A histidine sits in the loop just beyond a β-strand of the target, an FHA domain-containing protein from Actinoallomurus. That strand and loop, with a few neighbouring side chains, form the site for the nanobody considered here. Every structure and effect described is computed, and nothing comes from a binding measurement.

Target sequence: MPAIAVQLAGVTSVFHDRFVIGTRRDCDLVLHDPDASPLHALLIPEGDGWQVEDMGSLRGVRVNGRLCTAAPLAKGDRLRLGGTTLVVVPILP

Starting nanobody: QVQLQESGGGLVQAGDSLRLSCTTSGSISRFFIMGWFRQAPGEEREFGASILTNGYTFYADSVKGRFTISRDNAKNTVYLQMNSLKAEDTAVYYCAAKRSGTIERASAYDYWGQGTQVTVSS

Predicted structure:
Amino acid sequence: MPAIAVQLAGVTSVFHDRFVIGTRRDCDLVLHDPDASPLHALLIPEGDGWQVEDMGSLRGVRVNGRLCTAAPLAKGDRLRLGGTTLVVVPILP
Amino acid sequence: QVQLQESGGGLVQAGDSLRLSCTTSGSISRFFIMGWFRQAPGEEREFGASILTNGYTFYADSVKGRFTISRDNAKNTVYLQMNSLKAEDTAVYYCAAKRSGTIERASAYDYWGQGTQVTVSS
Repeated sequence: MPAIAVQLAGVTSVFHDRFVIGTRRDCDLVLHDPDASPLHALLIPEGDGWQVEDMGSLRGVRVNGRLCTAAPLAKGDRLRLGGTTLVVVPILP
Repeated sequence: QVQLQESGGGLVQAGDSLRLSCTTSGSISRFFIMGWFRQAPGEEREFGASILTNGYTFYADSVKGRFTISRDNAKNTVYLQMNSLKAEDTAVYYCAAKRSGTIERASAYDYWGQGTQVTVSS
């Protein structure tokens, strides 16, 4: 079962299934960032790894500085959602 | 109902080792994240260590290099091997479990054991 660790402001969260990041209180990872969207990004297991998809956010999703509608994620990639930066660490099964 | 039960606590001297066990009433594989927290008197529960179903581990800086978390899925048990114990390791140690989310915050865990006391004398 693939997993992903997400590091935000020194706090680590781990997911093993698809999850949503955004400012809405029912997101799986809640951002407190006025520049992030309520439903900002969706992270999905894909094969043995993970990908991110933009959920129609206002500011977009950047992976290592590059604006993407969808992108695969590698260990140490920096994911920027509005003014918030996350470091992702996909964990192989 | 899911139950977690810690064991292995006790009174030891500084420098000693101690191994804690946490046994679940059902298959441990139901819990993607298993961890150990500790609470000293008058303090909040503090993250110690966690282990994922696939064996990947995370440690608090205060215990890294001294504590080792492991799991035995066949026995539905998670272990915490504590080496080079110090007086500041004195606390009630709690086993905890969750499916996903934040590892370091106690409020994010869904299931808890009753705790086992570890006391380290100088």

Residues are numbered sequentially along each chain, not by an antibody scheme, and belong to the binder unless assigned to the target. In the starting model, CDR3 runs alongside target residues Val11 to His16, with Gly101 and Ile103 making backbone hydrogen bonds to target Val14 and Thr12. Phe32 of CDR1 lies against the histidine, while CDR2 covers a largely nonpolar patch that includes target Ala5, Val14 and Ile91. Each step makes two replacements in the best design so far, the incumbent, and is judged against it.

Step 1. Due to Phe32→Asn in CDR1 and Ser100→Asp in CDR3, the predicted interaction is greatly reinforced. Ser100 only rests against target Phe15; aspartate also reaches target Val14 and hydrogen-bonds to both the backbone and side chain of target His16. Asn32 keeps the histidine contact but gives up target Ala3 and Val14. Elsewhere, Phe58 leaves target Thr12 and Arg99 loses its backbone bond to the histidine. The carboxylate's new bonds plausibly outweigh these losses, although the replacements are not tested apart. Both are carried forward.

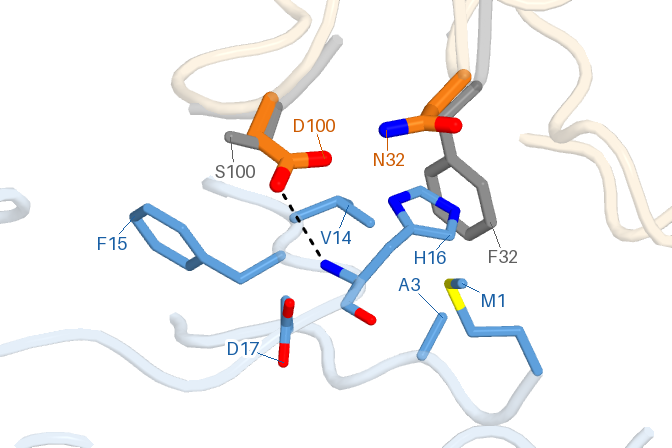
Ser100→Asp and Phe32→Asn near target Ala3, Val14, Phe15 and His16, with old side chains gray, new ones orange and target residues blue. These views use one predicted model apiece and draw its polar contacts as dashes; the text follows the consensus of the predictions, so the two can differ.

Step 2. Were the binder to take on Leu52→Arg in CDR2 and Asp100→Asn, the predicted result would be a large loss of binding. The variant cannot be placed reliably, so only the old contacts offer clues. Leu52 lies against target Val14 and His16, where a long, charged side chain may fit poorly, and asparagine removes the charge from the histidine's hydrogen-bonding partner. The incumbent stays.

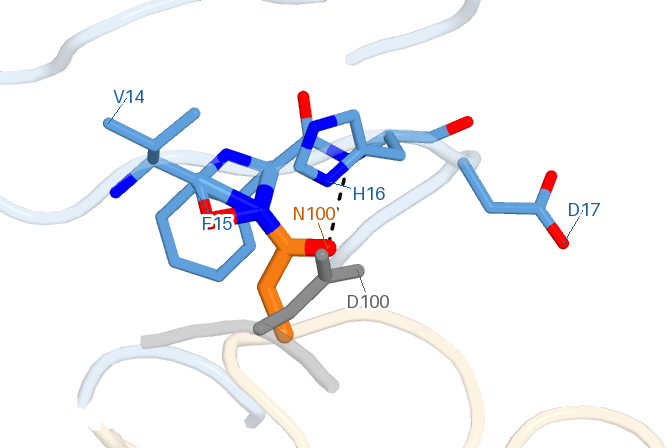
Asp100→Asn beside target Val14, Phe15, His16 and Asp17.

Step 3. Assuming the binder acquires Thr102→His and Glu104→Thr in CDR3, the complex is expected to be much less stable. His102 preserves threonine's contact with target Val11 and its hydrogen bond to target Ser13. Glu104, however, bonds to both the backbone and side chain of target Thr12, which the shorter threonine only grazes. This suggests position 104 as the likelier source of the loss. Neither replacement is kept.

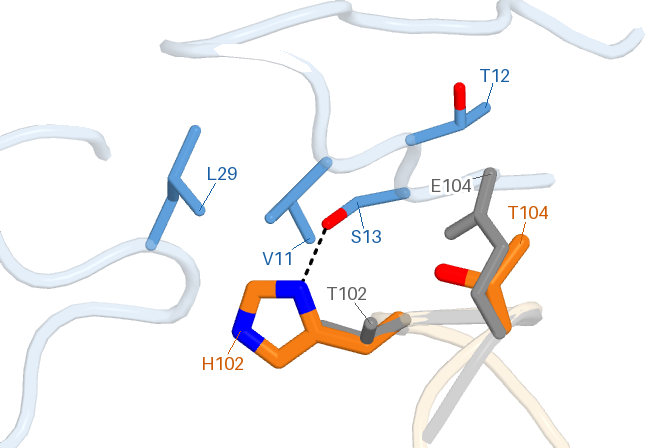
Thr102→His and Glu104→Thr with target Val11, Thr12, Ser13 and Leu29.

Step 4. Due to Asn32→Leu and, in CDR2, Asn54→Tyr, the modelled interaction is undermined. Leu32 still touches target His16. Tyr54 turns a marginal contact into a hydrogen bond to the backbone of target Met1 and packing against target Pro93. Ile33 gains contact with target Val14 as Asp100 loses it, and Arg99 recovers its bond to the histidine. These contacts, mostly gains, do not explain the decline, and the incumbent stands.

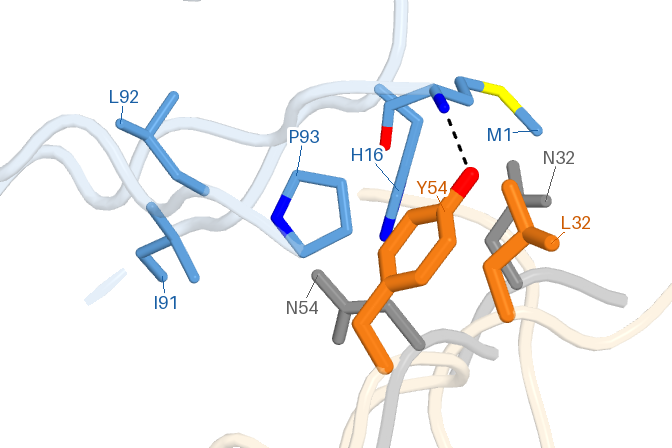
Asn54→Tyr and Asn32→Leu with target Met1, His16 and Ile91 to Pro93.

Step 5. Were the binder to adopt Asn32→Gln and, in CDR2, Tyr56→Glu, predicted binding would fall sharply. No dependable model of the complex emerges. Glutamine merely lengthens the amide beside target His16, whereas glutamate puts a charge in place of the ring lying on target Ile91, probably a poor match for that hydrocarbon surface. The pair is discarded.

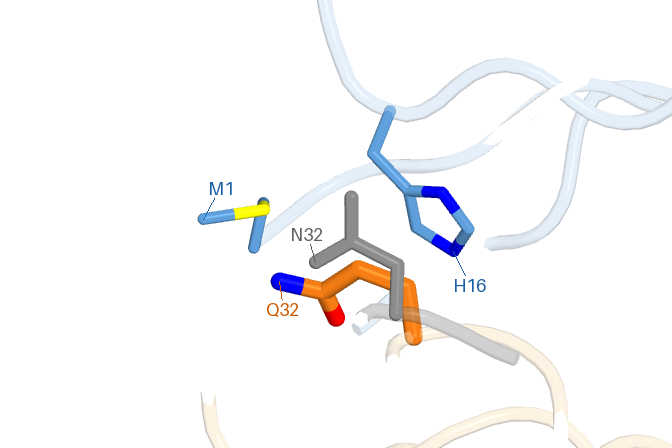
Asn32→Gln near target Met1 and His16.

Step 6. Assuming the binder acquires Asn54→Trp and Ile103→Asn, the complex is predicted to be far less stable, and its geometry is uncertain. Asparagine could in principle keep Ile103's backbone bond, but it is a polar substitute for a side chain nestled against target Thr12 and Val14. Tryptophan meanwhile adds bulk where Asn54 only brushes the target's two chain ends. Either could be responsible, and neither is retained.

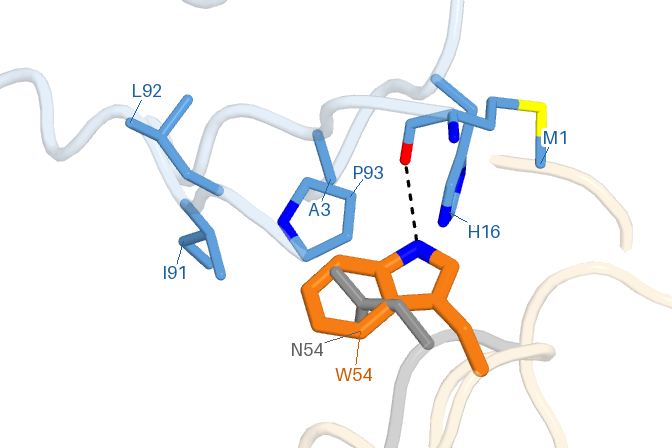
Asn54→Trp among target Met1, Ala3, Ile91, Leu92 and Pro93.

Step 7. Due to Leu52→Phe and Tyr56→Trp, the computed interaction is severely undermined. Both replacements remain hydrophobic, but both enlarge residues already in contact, Leu52 with target Val14 and His16 and Tyr56 with target Ile91. Crowding is a reasonable inference, though there is no trustworthy structure to confirm it. The incumbent is unchanged.

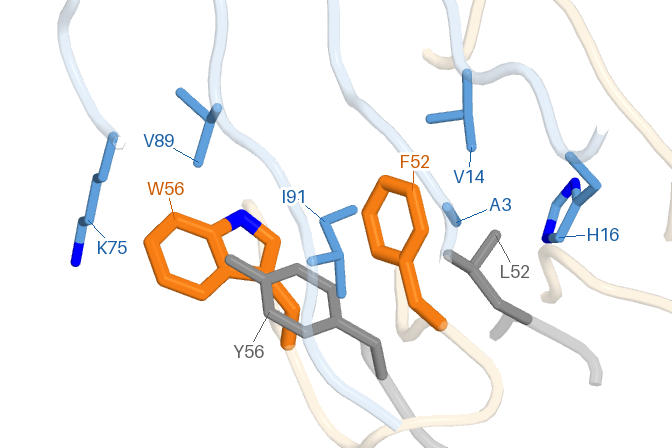
Leu52→Phe and Tyr56→Trp with target Val14, His16, Val89 and Ile91.

Step 8. Were the binder to take on Asp100→Leu and Glu104→Ser, the expected result would be a large loss of binding. The two carboxylates hydrogen-bond near opposite ends of the strand, at target His16 and Thr12. Leucine's side chain cannot form such bonds, and serine's is probably too short to reach. The variant finds no well-defined position and is set aside.

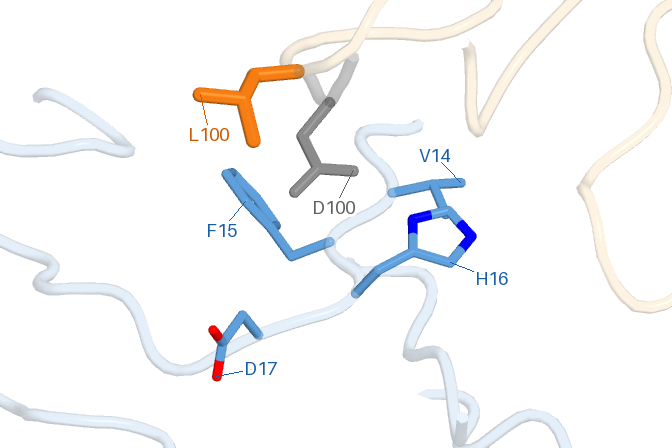
Asp100→Leu, laid onto the incumbent's pose, beside target Val14 to Asp17.

Step 9. Assuming the binder acquires Asn54→Phe and Gly101→Glu, the modelled complex will be much less stable, with no reliable arrangement of the partners. Asn54 has little contact to lose, but Gly101 pairs backbone to backbone with target Val14. Glycine allows a close approach and backbone angles that other residues resist, so a side chain here may disrupt that pairing. The incumbent remains.

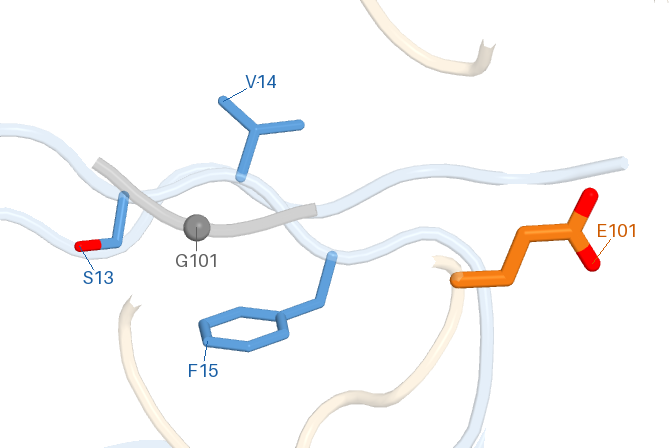
Gly101→Glu, superimposed on the incumbent's pose, with target Ser13, Val14 and Phe15.

Step 10. Due to Phe58→Ser in CDR2 and Glu104→Gln, the predicted interaction is strongly undermined. The new contacts cannot be read with confidence. Serine is presumably too small to replace the ring covering target Ala5 and Val14, while glutamine keeps glutamate's reach toward target Thr12 but is a weaker hydrogen-bond acceptor. Both replacements are dropped.

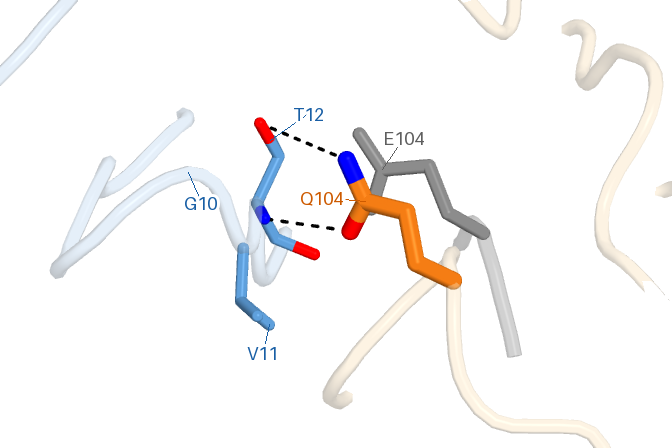
Glu104→Gln next to target Gly10, Val11 and Thr12.

Step 11. Were the binder to adopt Leu52→Ser and Ile103→Phe, a large loss of binding would be expected. Both original side chains touch target Val14. Shrinking one may leave a gap, and exchanging the other for a rigid ring may crowd the strand, but the variant's placement is too uncertain to tell. The incumbent holds.

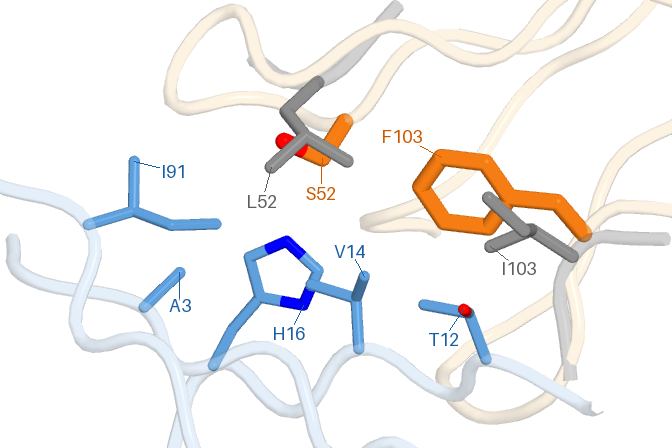
Ile103→Phe and Leu52→Ser around target Thr12, Val14 and His16.

Step 12. Assuming the binder acquires Asn54→Met and Gly101→Phe, the complex is computed to be far less stable, again without a settled structure. An aromatic residue at position 101 fares like the acidic one, consistent with a lack of room beside target Val14 whatever the chemistry. Both variants also alter Asn54, however, so glycine's role is not isolated. The pair is rejected.

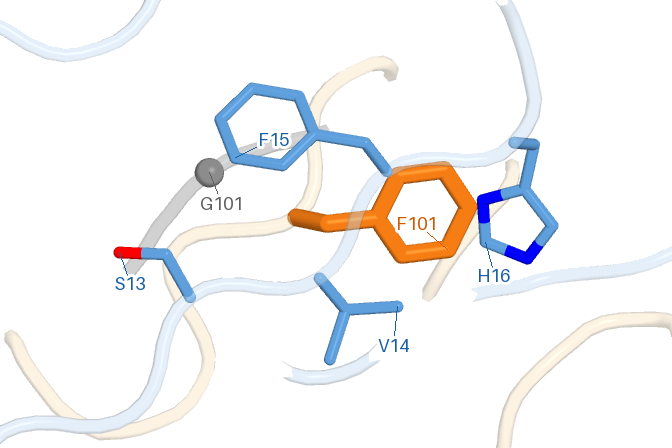
Gly101→Phe, placed on the incumbent's pose, alongside target Ser13 to His16.

Step 13. Due to Asn32→Tyr and Asp100→Ser, the predicted interaction is greatly undermined. This roughly reverses step 1, restoring a ring at position 32 and serine at 100. Although the variant yields no credible geometry, serine is unlikely to reproduce aspartate's bonds to target His16. Asn32 and Asp100 stay.

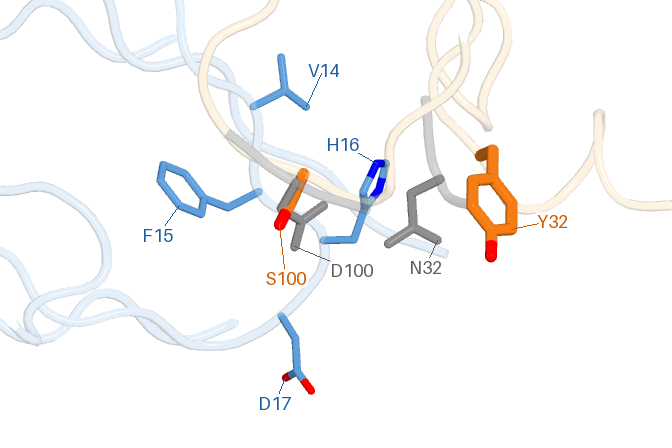
Asp100→Ser and Asn32→Tyr near target Val14, Phe15, His16 and Asp17.

Step 14. Were the binder to take on Asp100→Val and Glu104→Trp, computed binding would drop steeply. Two acidic hydrogen-bond acceptors give way to largely nonpolar side chains, which probably deprives polar groups on target His16 and Thr12 of their partners. How this variant would sit is unresolved, and it is not kept.

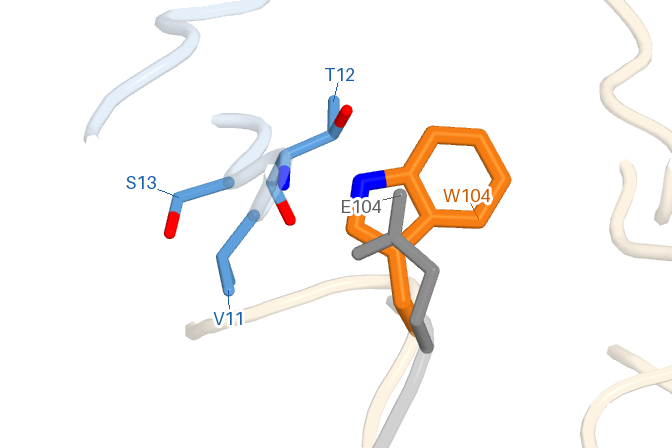
Glu104→Trp, overlaid on the incumbent's pose, with target Val11, Thr12 and Ser13.

Step 15. Assuming the binder acquires Arg99→Asn and Glu104→Ala in CDR3, the complex is expected to be less stable. Asn99 makes a backbone hydrogen bond to target His16, which arginine only skims. Ala104, though, loses all steady contact with the target, while Thr102 slips off target Val11 and Asp100 off target Val14. The new bond apparently fails to compensate for these losses, and the incumbent stays.

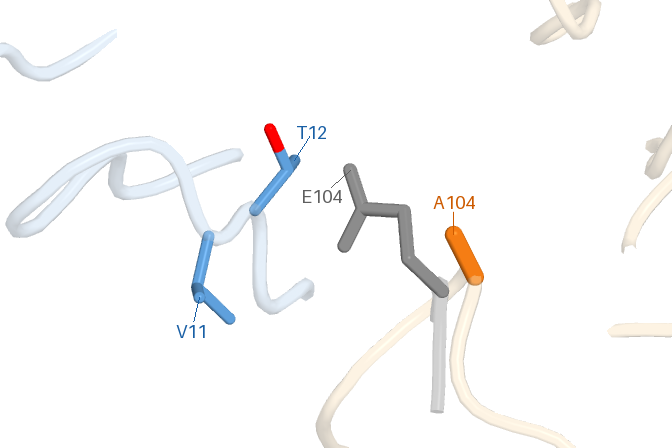
Glu104→Ala opposite target Val11 and Thr12.

Step 16. Due to Thr57→Ala in CDR2 and Thr102→Ile, the modelled interaction is reinforced. Isoleucine, β-branched like threonine but nonpolar, keeps the contact with target Val11 and gives up the hydrogen bond to target Ser13, which thus appears dispensable. Position 57 makes no lasting target contact before or after, and Ile33 now reaches target Val14. The contacts do not reveal which replacement helps. Both enter the new incumbent.

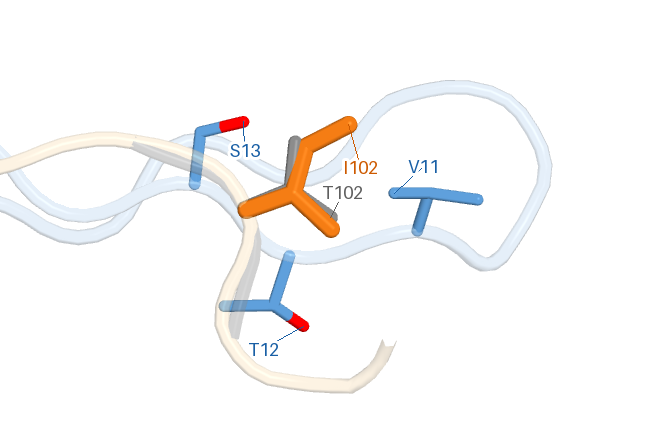
Thr102→Ile beside target Val11, Thr12 and Ser13.

Step 17. Were the binder to adopt Asp100→Ser and Arg105→Tyr in CDR3, the predicted result would be a large loss of binding. Ser100 retains only the contact with target Phe15, losing target Val14 and the hydrogen bonds to target His16. Tyr105 meets target Val11, where arginine has no regular contact, and Ile33 adds contact with the histidine. The extra packing seems a poor exchange for aspartate's bonds, and neither replacement goes forward.

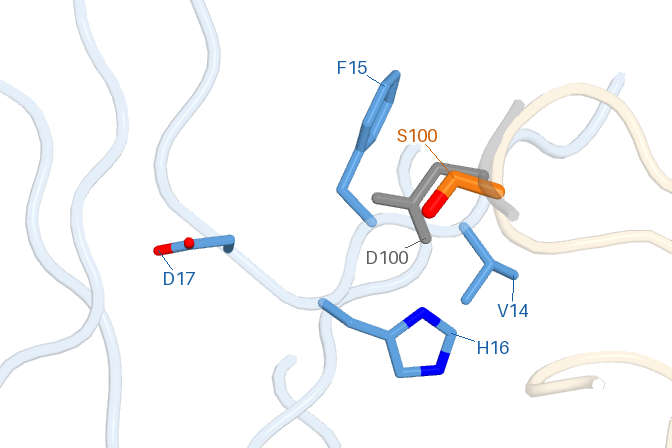
Asp100→Ser with target Val14 to Asp17.

Step 18. Assuming the binder acquires Lys98→Met and Ile102→Thr in CDR3, the complex is predicted to be more stable. Threonine regains its bond to target Ser13 while still touching target Val11, and Ile33 gains contact with target His16. Neither lysine nor methionine at 98 engages the target steadily. This variant becomes the incumbent. It differs from the step 1 design only by Ala57 and Met98, so that pair is beneficial as a whole, perhaps by influencing the shape of the loops.

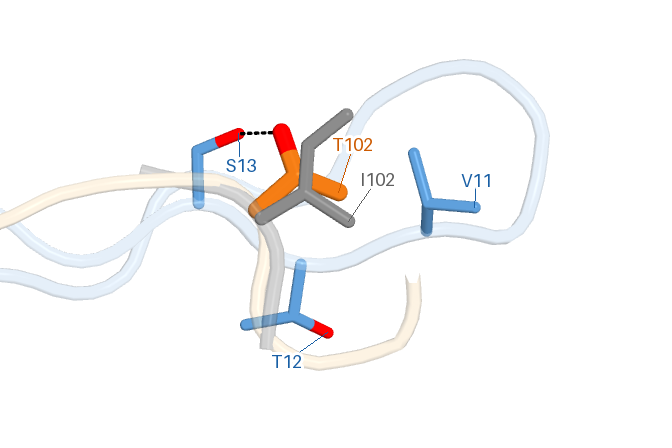
Ile102→Thr alongside target Val11, Thr12 and Ser13.

Step 19. Due to Asn54→Arg and Thr102→Arg, the computed interaction is severely undermined. In this incumbent Asn54 hydrogen-bonds to the backbone of target Leu92; arginine instead bonds to that of target Met1 and leans on target Pro93. Arg102 keeps target Val11 but loses the bond to target Ser13. Since step 16 tolerates that loss, the added bulk or positive charge is a likelier cause. The variant is discarded.

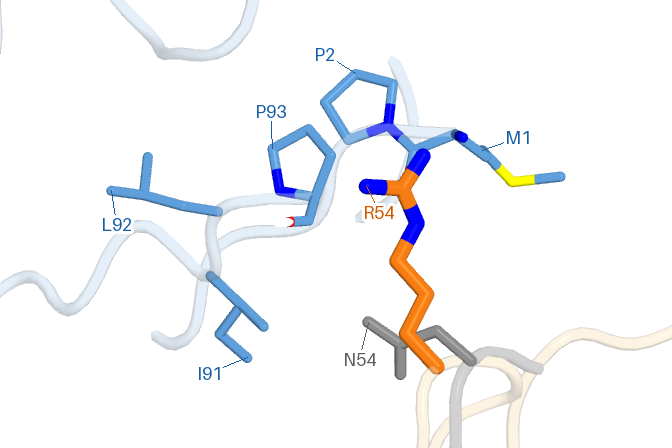
Asn54→Arg near target Met1, Pro2 and Ile91 to Pro93.

The best design overall is that of step 18, which carries Phe32→Asn, Thr57→Ala, Lys98→Met and Ser100→Asp. It is predicted to bind far better than the starting nanobody, and its interface is modelled with confidence.

Final sequence: QVQLQESGGGLVQAGDSLRLSCTTSGSISRFNIMGWFRQAPGEEREFGASILTNGYAFYADSVKGRFTISRDNAKNTVYLQMNSLKAEDTAVYYCAAMRDGTIERASAYDYWGQGTQVTVSS

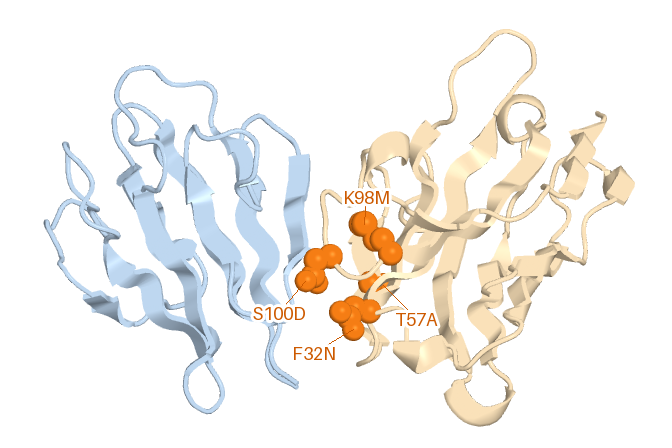
The final complex, with the target pale blue, the binder pale orange and the side chains that differ from the start shown as orange spheres.

The predictions favor a binder whose CDR3 pairs with the target strand and holds it with an acidic residue near each end: Asp100 at target His16 and Glu104 at target Thr12. Between them, they favor glycine at 101 for close backbone pairing and an aliphatic isoleucine at 103 against target Thr12 and Val14. Position 102 accepts a β-branched residue, threonine or isoleucine, beside target Val11.

Around this core, the favored design covers target Ala5, Val14 and Ile91 with the hydrophobic side chains of Ile33, Leu52, Tyr56 and Phe58. It keeps compact asparagines at 32 and 54, and carries Ala57 and Met98 away from direct contact. Because replacements come in pairs, preferences at single positions remain inferences. With that limit, the predictions argue against removing either carboxylate, adding a side chain at 101, enlarging residue 54, or changing the size or polarity of the packing residues at 52, 56, 58 and 103.